# Side-chain choices in a minibinder against a carrier domain

A serine flanked by an aspartate and a leucine marked the binding site on the target, a carrier domain-containing protein from Pseudoalteromonas. It sat at the start of a helix, beside a hydrophobic surface bordered by acidic residues.

Target sequence: MEAQKVNYFSEINELLCNIKNDPNLAGQVTEQSNFIEDFGIDSLDIVDFMLELESQFDIEVDFDTFDFDNLTSAKRLVEYIRSHSATEA

Starting minibinder, 89 residues: SPYLEAKFLGRPVRLRARGIDFTGTIEFEDGYLLTPLEAEFDGRSIPYILFIPPSRLNRMTEADVDDFIDRFADKVAAALELRARRRAQ

Backbone model:
């Protein structure tokens, strides 16, 4: 059970801390988090975020379709990651 | 700030990063700096939205905005090159 469960929110929180270079953000991501409004993510951060997501979760993020809406809800971001992950299929 | 909006509203963006041309026009909405950009890559015009949320924009100078736009274009260009390299493999 525990070995099969990925804590997406904890891993996403780590990425957020790295992108913002702010360890004080640790533990602040919840499934309701809006990364733009709650953490001030901008377009430059989004490009870094997409690249880190690809590396961390071994997925291919579609730059043509990954957008603002995927960052307004951490739950939605997790759903995006799962739908693009071969290991979760 | 009123200075940034007065300085940048309606300003055309026309720049080249890594051999890729970017064009667009700076707009503002709800305190956000928003710039729809077109990237000319691989025979296609690919749309992007450059945005800076008010929480960050309020702390930026004119030079910071210029730098942000240049860095965004470079990051997008680098990502497009990386994706093209992956597809070639």
């Amino acid at each position: 059970m525990e070995a099969q469960k990925v804590n997406y929110f904890s891993e996403i929180n780590e990425l957020l801390c790295n992108i913002k270079n702010d360890p004080n953000l640790a533990g602040q991501v919840t499934e309701q988090s809006n990364f733009i409004e709650d953490f001030g993510i901008d377009s430059l951060d989004i490009v870094d975020f997409m690249l880190e997501l690809e590396s961390q979760f071994d997925i291919e993020v579609d730059f043509d379709t990954f957008d603002f809406d995927n960052l307004t809800s951490a739950k939605r971001l997790v759903e995006y990651i799962r739908s693009h992950s071969a290991t979760e299929a | 700030s009123p200075y940034l909006e007065a300085k940048f509203l309606g300003r055309p963006v026309r720049l080249r990063a890594r051999g890729i041309d970017f064009t667009g026009t700076i707009e503002f909405e709800d305190g956000y700096l928003l710039t729809p950009l077109e990237a000319e890559f691989d025979g296609r015009s690919i749309p992007y939205i450059l945005f800076i949320p008010p929480s960050r924009l309020n702390r930026m100078t004119e030079a910071d905005v210029d730098d942000f736009i240049d860095r965004f274009a470079d990051k997008v260009a680098a990502a497009l090159e990386l994706r093209a390299r992956r597809r070639a493999q």

All structures here were predicted, and every change in binding was computed from them rather than measured. Each variant was built on the running best, initially the starting design, and its substitutions were carried forward only if it ranked better.

## 1. p.Phe68Asp

Phe68, in binder helix 3, lay against target Asp42, Ser43 and Leu44. With aspartate there, the design ranked about the same. Asp68 found no steady partner, and the binder lost backbone hydrogen bonds to target Ser43 and a salt bridge to target Asp42. The contacts did not explain why this was tolerated.

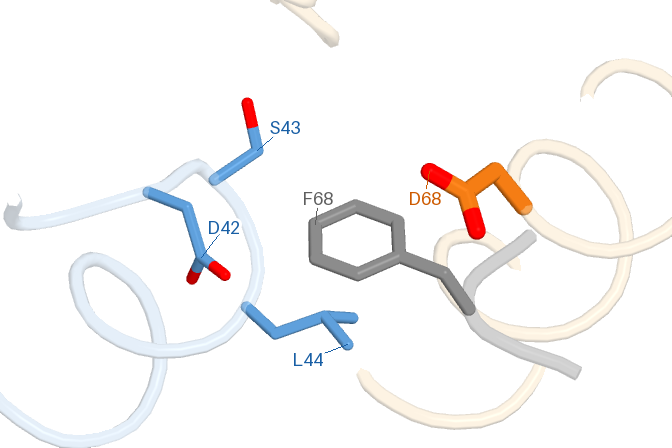
The p.Phe68Asp substitution beside target Asp42, Ser43 and Leu44, with the old side chain gray, the new one orange and target residues blue. Each close-up shows one of several predicted models, with close polar atoms joined by dashes; the text counts only contacts that most of the models share.

## 2. p.Arg71Gly

Binder Arg71, also in helix 3, rested on target Leu44. Removing its side chain was computed to be neutral. Glycine only grazed that leucine, but binder Phe72 now reached it, perhaps compensating.

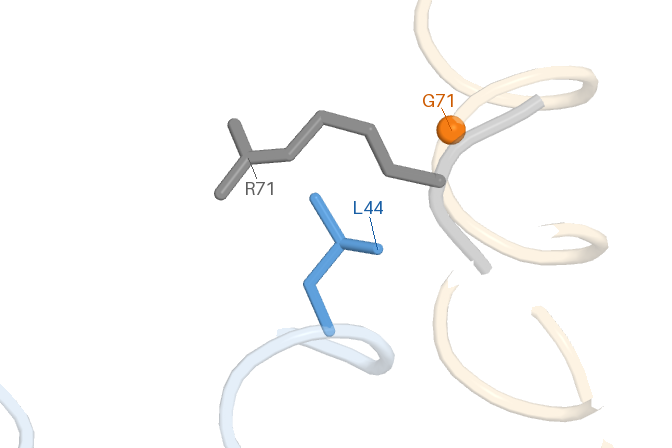
The p.Arg71Gly substitution beside target Leu44.

## 3. p.Arg71Phe

An aromatic ring replaced binder Arg71 over target Leu44. The ranking hardly moved. Phenylalanine preserved the contact, suggesting that it needed no positive charge, while binder Phe51 lost its backbone-to-backbone hydrogen bond with target Ser43.

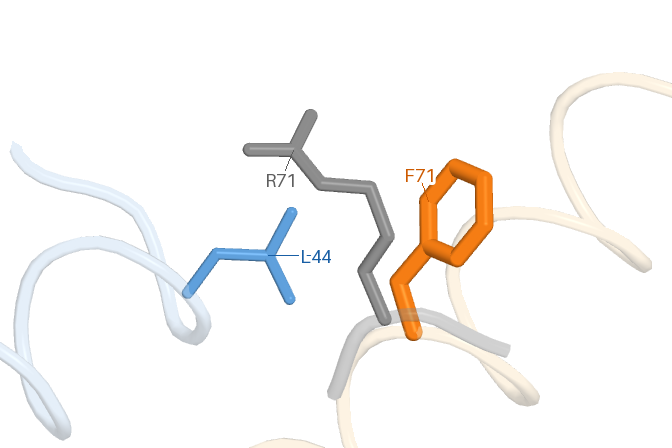
The p.Arg71Phe substitution with target Leu44.

## 4. p.Arg44Glu/p.Phe68Ile

Arg44, in binder strand 4, had no steady partner, whereas binder Phe68 covered target Asp42, Ser43 and Leu44. The pair ranked level with the running best. Neither new residue held a contact, and backbone hydrogen bonds to target Ser43 were again lost without evident cost.

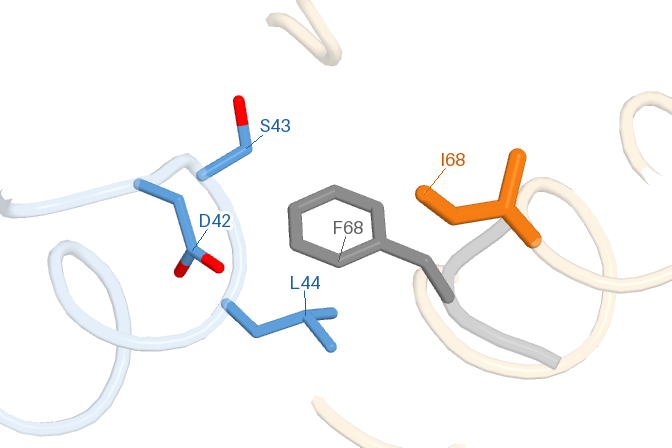
The p.Phe68Ile substitution near target Asp42, Ser43 and Leu44.

## 5. p.Tyr48Val

Tyr48, in binder strand 4, only brushed target Phe63. Valine was computed to be favorable, and this variant became the running best. Val48 packed against that ring, although binder Ile49 and Phe68 lost contacts with target Ser43. A compact, branched side chain suits a strand and probably fitted beside the ring more easily than tyrosine.

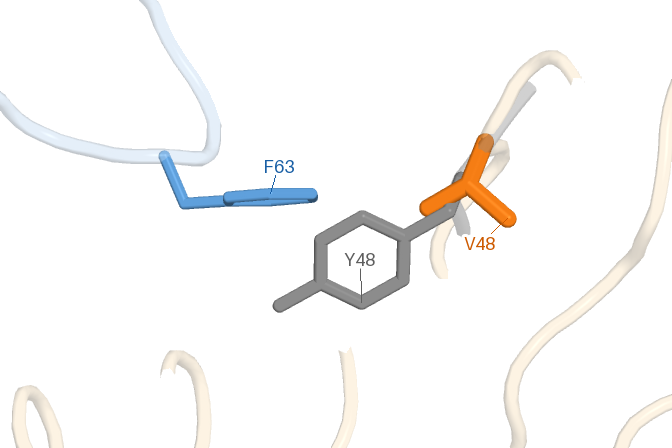
The p.Tyr48Val substitution beside target Phe63.

## 6. p.Phe72Tyr

Phe72, in binder helix 3, leaned on target Ser43. Adding a hydroxyl left the ranking essentially unchanged. Tyrosine touched target Val47 as well as Ser43, but the cost of partly burying a polar group may have offset the extra packing.

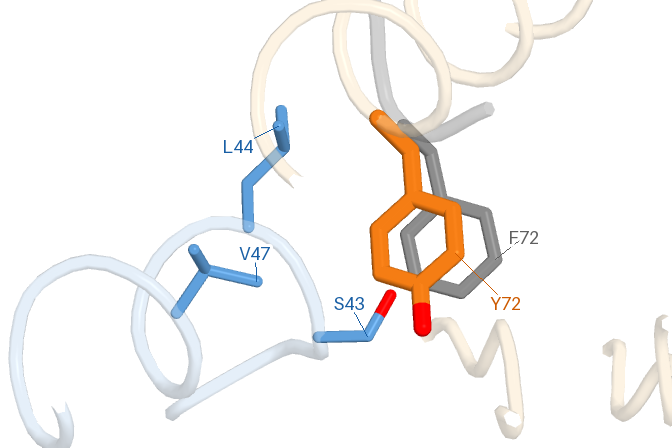
The p.Phe72Tyr substitution with target Ser43, Leu44 and Val47.

## 7. p.Arg71Leu

Binder Arg71, still against target Leu44, was exchanged for leucine. The computed effect was neutral. Leucine made the same contact, and with glycine and phenylalanine also tolerated, this position appeared to contribute little.

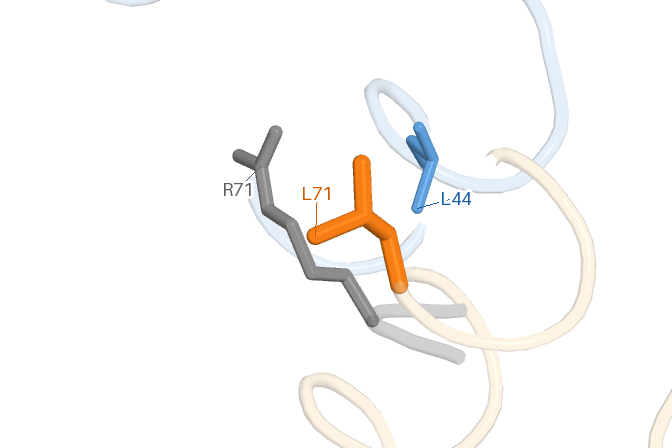
The p.Arg71Leu substitution next to target Leu44.

## 8. p.Arg83Lys

Arg83, late in binder helix 3, formed a salt bridge with target Glu54 and a hydrogen bond to the backbone of target Val61. Lysine ranked better and was carried forward. It kept both interactions, and both it and binder Ala79 gained packing against target Leu51. Its slimmer tip may have let the helix settle onto this hydrophobic patch while preserving the charge pair.

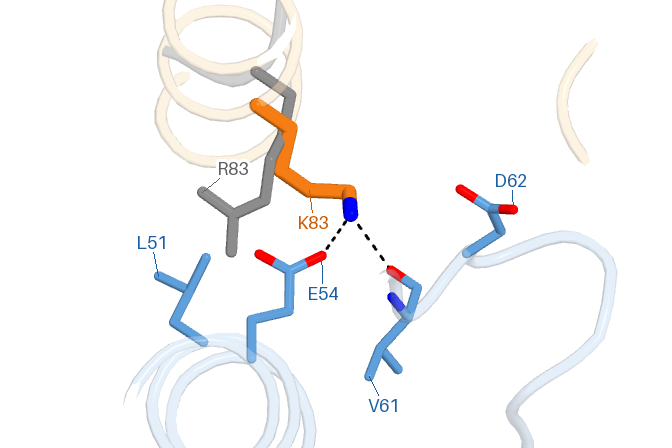
The p.Arg83Lys substitution with target Leu51, Glu54, Val61 and Asp62, the old binder superimposed on the new pose.

## 9. p.Ser55Thr/p.Phe72Leu

Ser55, in binder helix 2, made no lasting contact, while binder Phe72 met target Ser43. This variant ranked neither better nor worse. Threonine remained unengaged, and leucine touched target Ser43 and Leu44. That gain may have been balanced by packing lost elsewhere, against target Ile46, Phe63 and Phe68.

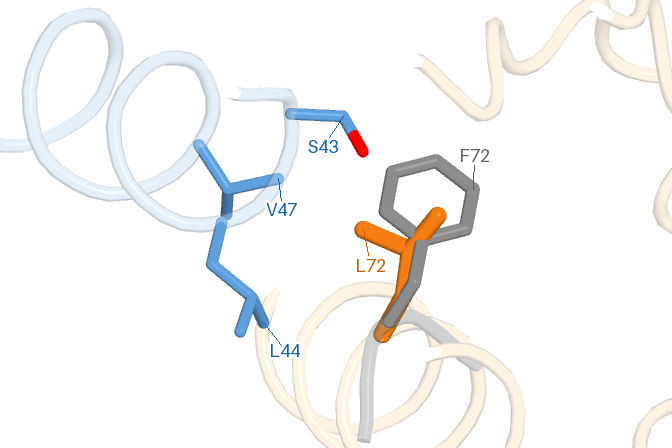
The p.Phe72Leu substitution near target Ser43, Leu44 and Val47.

## 10. p.Phe8Tyr/p.Val48Lys

Phe8, in binder helix 1, had no stable target contact, and binder Val48 sat on target Phe63. Together the substitutions were computed to be neutral. Tyrosine gained no partner. Lysine retained the packing, hydrogen-bonded to the backbone of target Phe63 and Phe66, and formed a salt bridge with target Asp67. Its strand neighbors gained contacts too, but binder Phe51, Pro53 and Ala79 each lost one, suggesting a trade between parts of the interface.

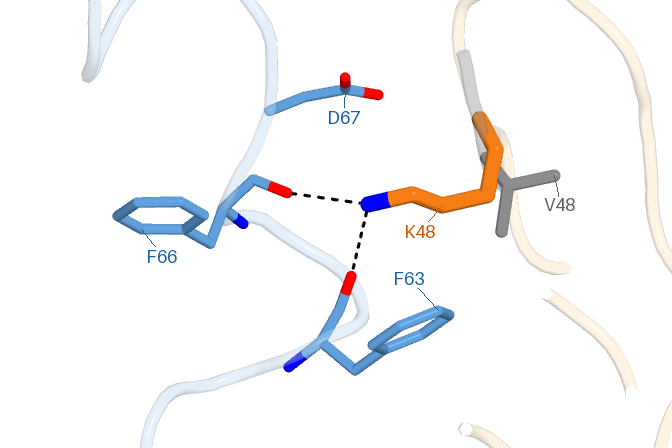
The p.Val48Lys substitution with target Phe63, Phe66 and Asp67.

## 11. p.Tyr32Arg/p.Ser55Glu

Tyr32, in binder strand 3, skimmed target Ile36 and Glu37, while binder Ser55 had no steady partner. The combination was computed to be favorable, and both substitutions joined the running best. Arginine lightly touched target Glu37, as glutamate did target Gly40. Elsewhere, binder Ile46 reached target Phe63 and binder Lys83 paired with target Asp62, while binder Phe51 left target Ile46. The benefit may have come from a subtle repositioning, and neither substitution could be credited alone.

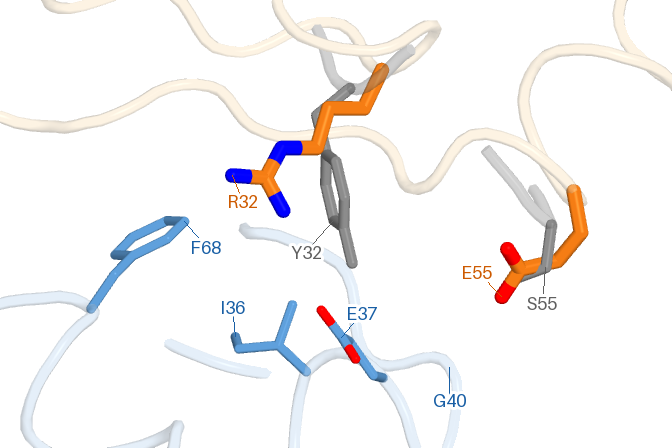
The p.Tyr32Arg/p.Ser55Glu pair with target Ile36, Glu37, Gly40 and Phe68.

## 12. p.Ile49Lys

Ile49, in binder strand 4, lay against target Phe68. Lysine ranked about equally. It kept that contact and added a salt bridge to target Asp67, possibly worth little because water competes for exposed charges.

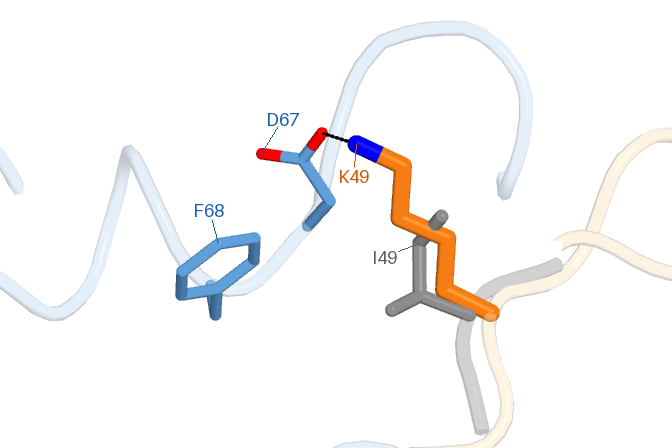
The p.Ile49Lys substitution beside target Asp67 and Phe68.

## 13. p.Leu34Phe

Leu34, in binder strand 3, also touched target Phe68. Enlarging it made no clear difference to the ranking. Phenylalanine met the same ring and nothing new, so leucine apparently sufficed.

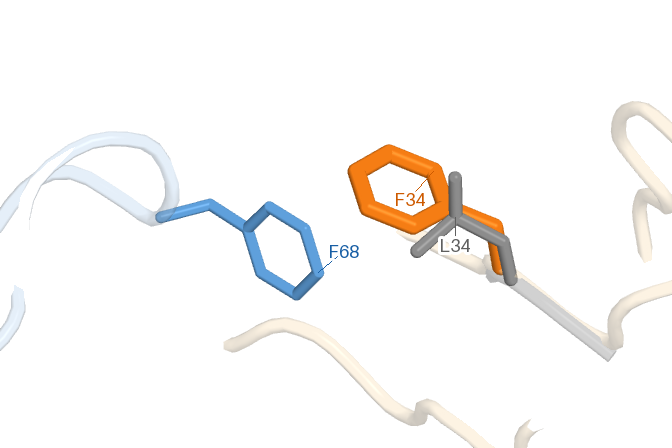
The p.Leu34Phe substitution next to target Phe68.

## 14. p.Arg44Lys/p.Ile49Met

Binder Arg44 now formed a salt bridge with target Asp64, and binder Ile49 rested on target Phe68. Replacing both was computed to be neutral. Lysine lost the bridge and methionine merely grazed target Ser43, suggesting that neither original contact was essential.

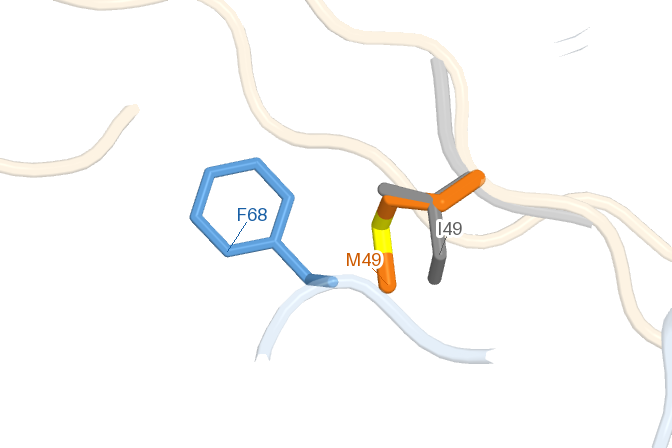
The p.Ile49Met substitution with target Phe68.

## 15. p.Glu55Asp

Binder Glu55 made glancing contact with target Gly40. Shortening it left the rank much as before. Aspartate had no steady partner, so that light touch probably mattered little.

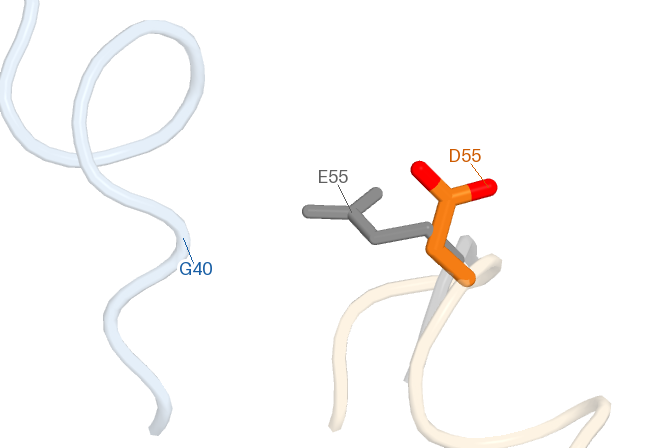
The p.Glu55Asp substitution near target Gly40.

## 16. p.Arg87Tyr

Arg87, near the end of binder helix 3, formed salt bridges with target Glu60 and Asp62. Tyrosine ranked on a par with it. The ring lay against target Glu54 and Glu60, with hydrogen bonds to target Glu54 and the backbone of target Ile59. These contacts plausibly made up for the lost charge pairs.

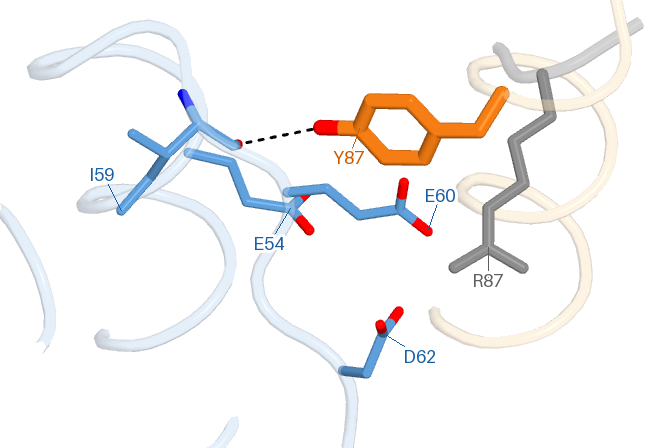
The p.Arg87Tyr substitution with target Glu54, Ile59, Glu60 and Asp62.

## 17. p.Phe68Ile

In the running best, binder Phe68 covered target Asp42 and Leu44. Isoleucine was computed to be unfavorable and was not kept. It scarcely reached target Leu44, binder Phe51 and Pro53 lost their packing against target Asp42, and binder Lys83 lost its bridge to target Asp62. Because variants 1 and 4 had tolerated losing this ring, its value seemed to depend on the rest of the design.

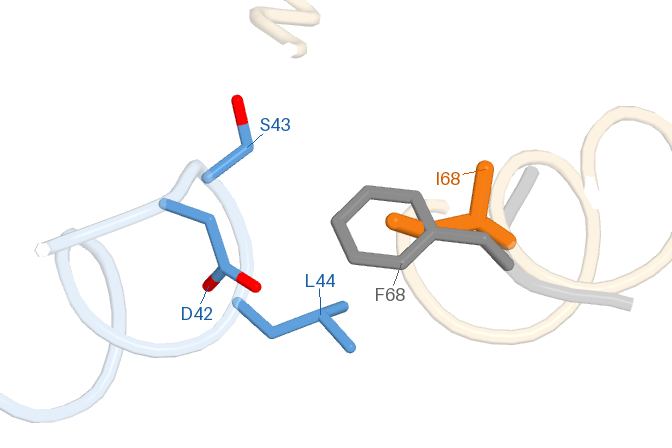
The p.Phe68Ile substitution beside target Asp42, Ser43 and Leu44.

## The resulting design

The overall best was variant 11, carrying p.Tyr32Arg/p.Tyr48Val/p.Ser55Glu/p.Arg83Lys. It ranked far better than the start, and its interface was predicted with confidence.

Final sequence: SPYLEAKFLGRPVRLRARGIDFTGTIEFEDGRLLTPLEAEFDGRSIPVILFIPPERLNRMTEADVDDFIDRFADKVAAALELKARRRAQ

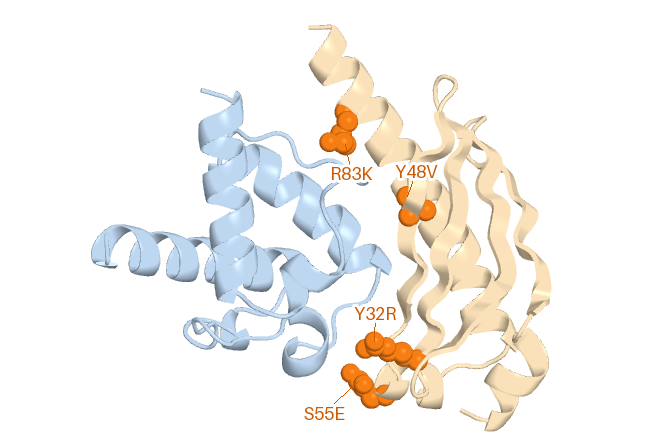
The final complex, with the target pale blue, the binder pale orange and side chains that differ from the start as orange spheres.

## What the predictions favored

Around target Asp42, Ser43 and Leu44, the predictions favored hydrophobic cover from binder Phe51, Pro53, Phe68 and Phe72, with Phe51 also making backbone hydrogen bonds to the serine. Binder position 68 preferred its aromatic ring in the final design, whereas position 72 had accepted tyrosine or, within a pair, leucine. Target Phe63 formed a second hydrophobic center, surrounded by aliphatic binder residues: Ile46, Val48, Val76, Ala79 and Leu80.

Positive binder side chains met the target's acidic border: Arg56 at target Asp42, Lys75 at target Asp48, and Lys83, Arg86 and Arg87 among target Glu54, Glu60 and Asp62. Fit appeared to matter more than bulk, since valine outranked tyrosine at binder position 48 and lysine outranked arginine at 83.

The predictions gave no reward for a larger residue at binder position 34, replacements at 71, or new salt bridges to target Asp67. They argued against trading binder Phe68 for isoleucine in the final design, and against assuming that a substitution tolerated in one background will be tolerated in another.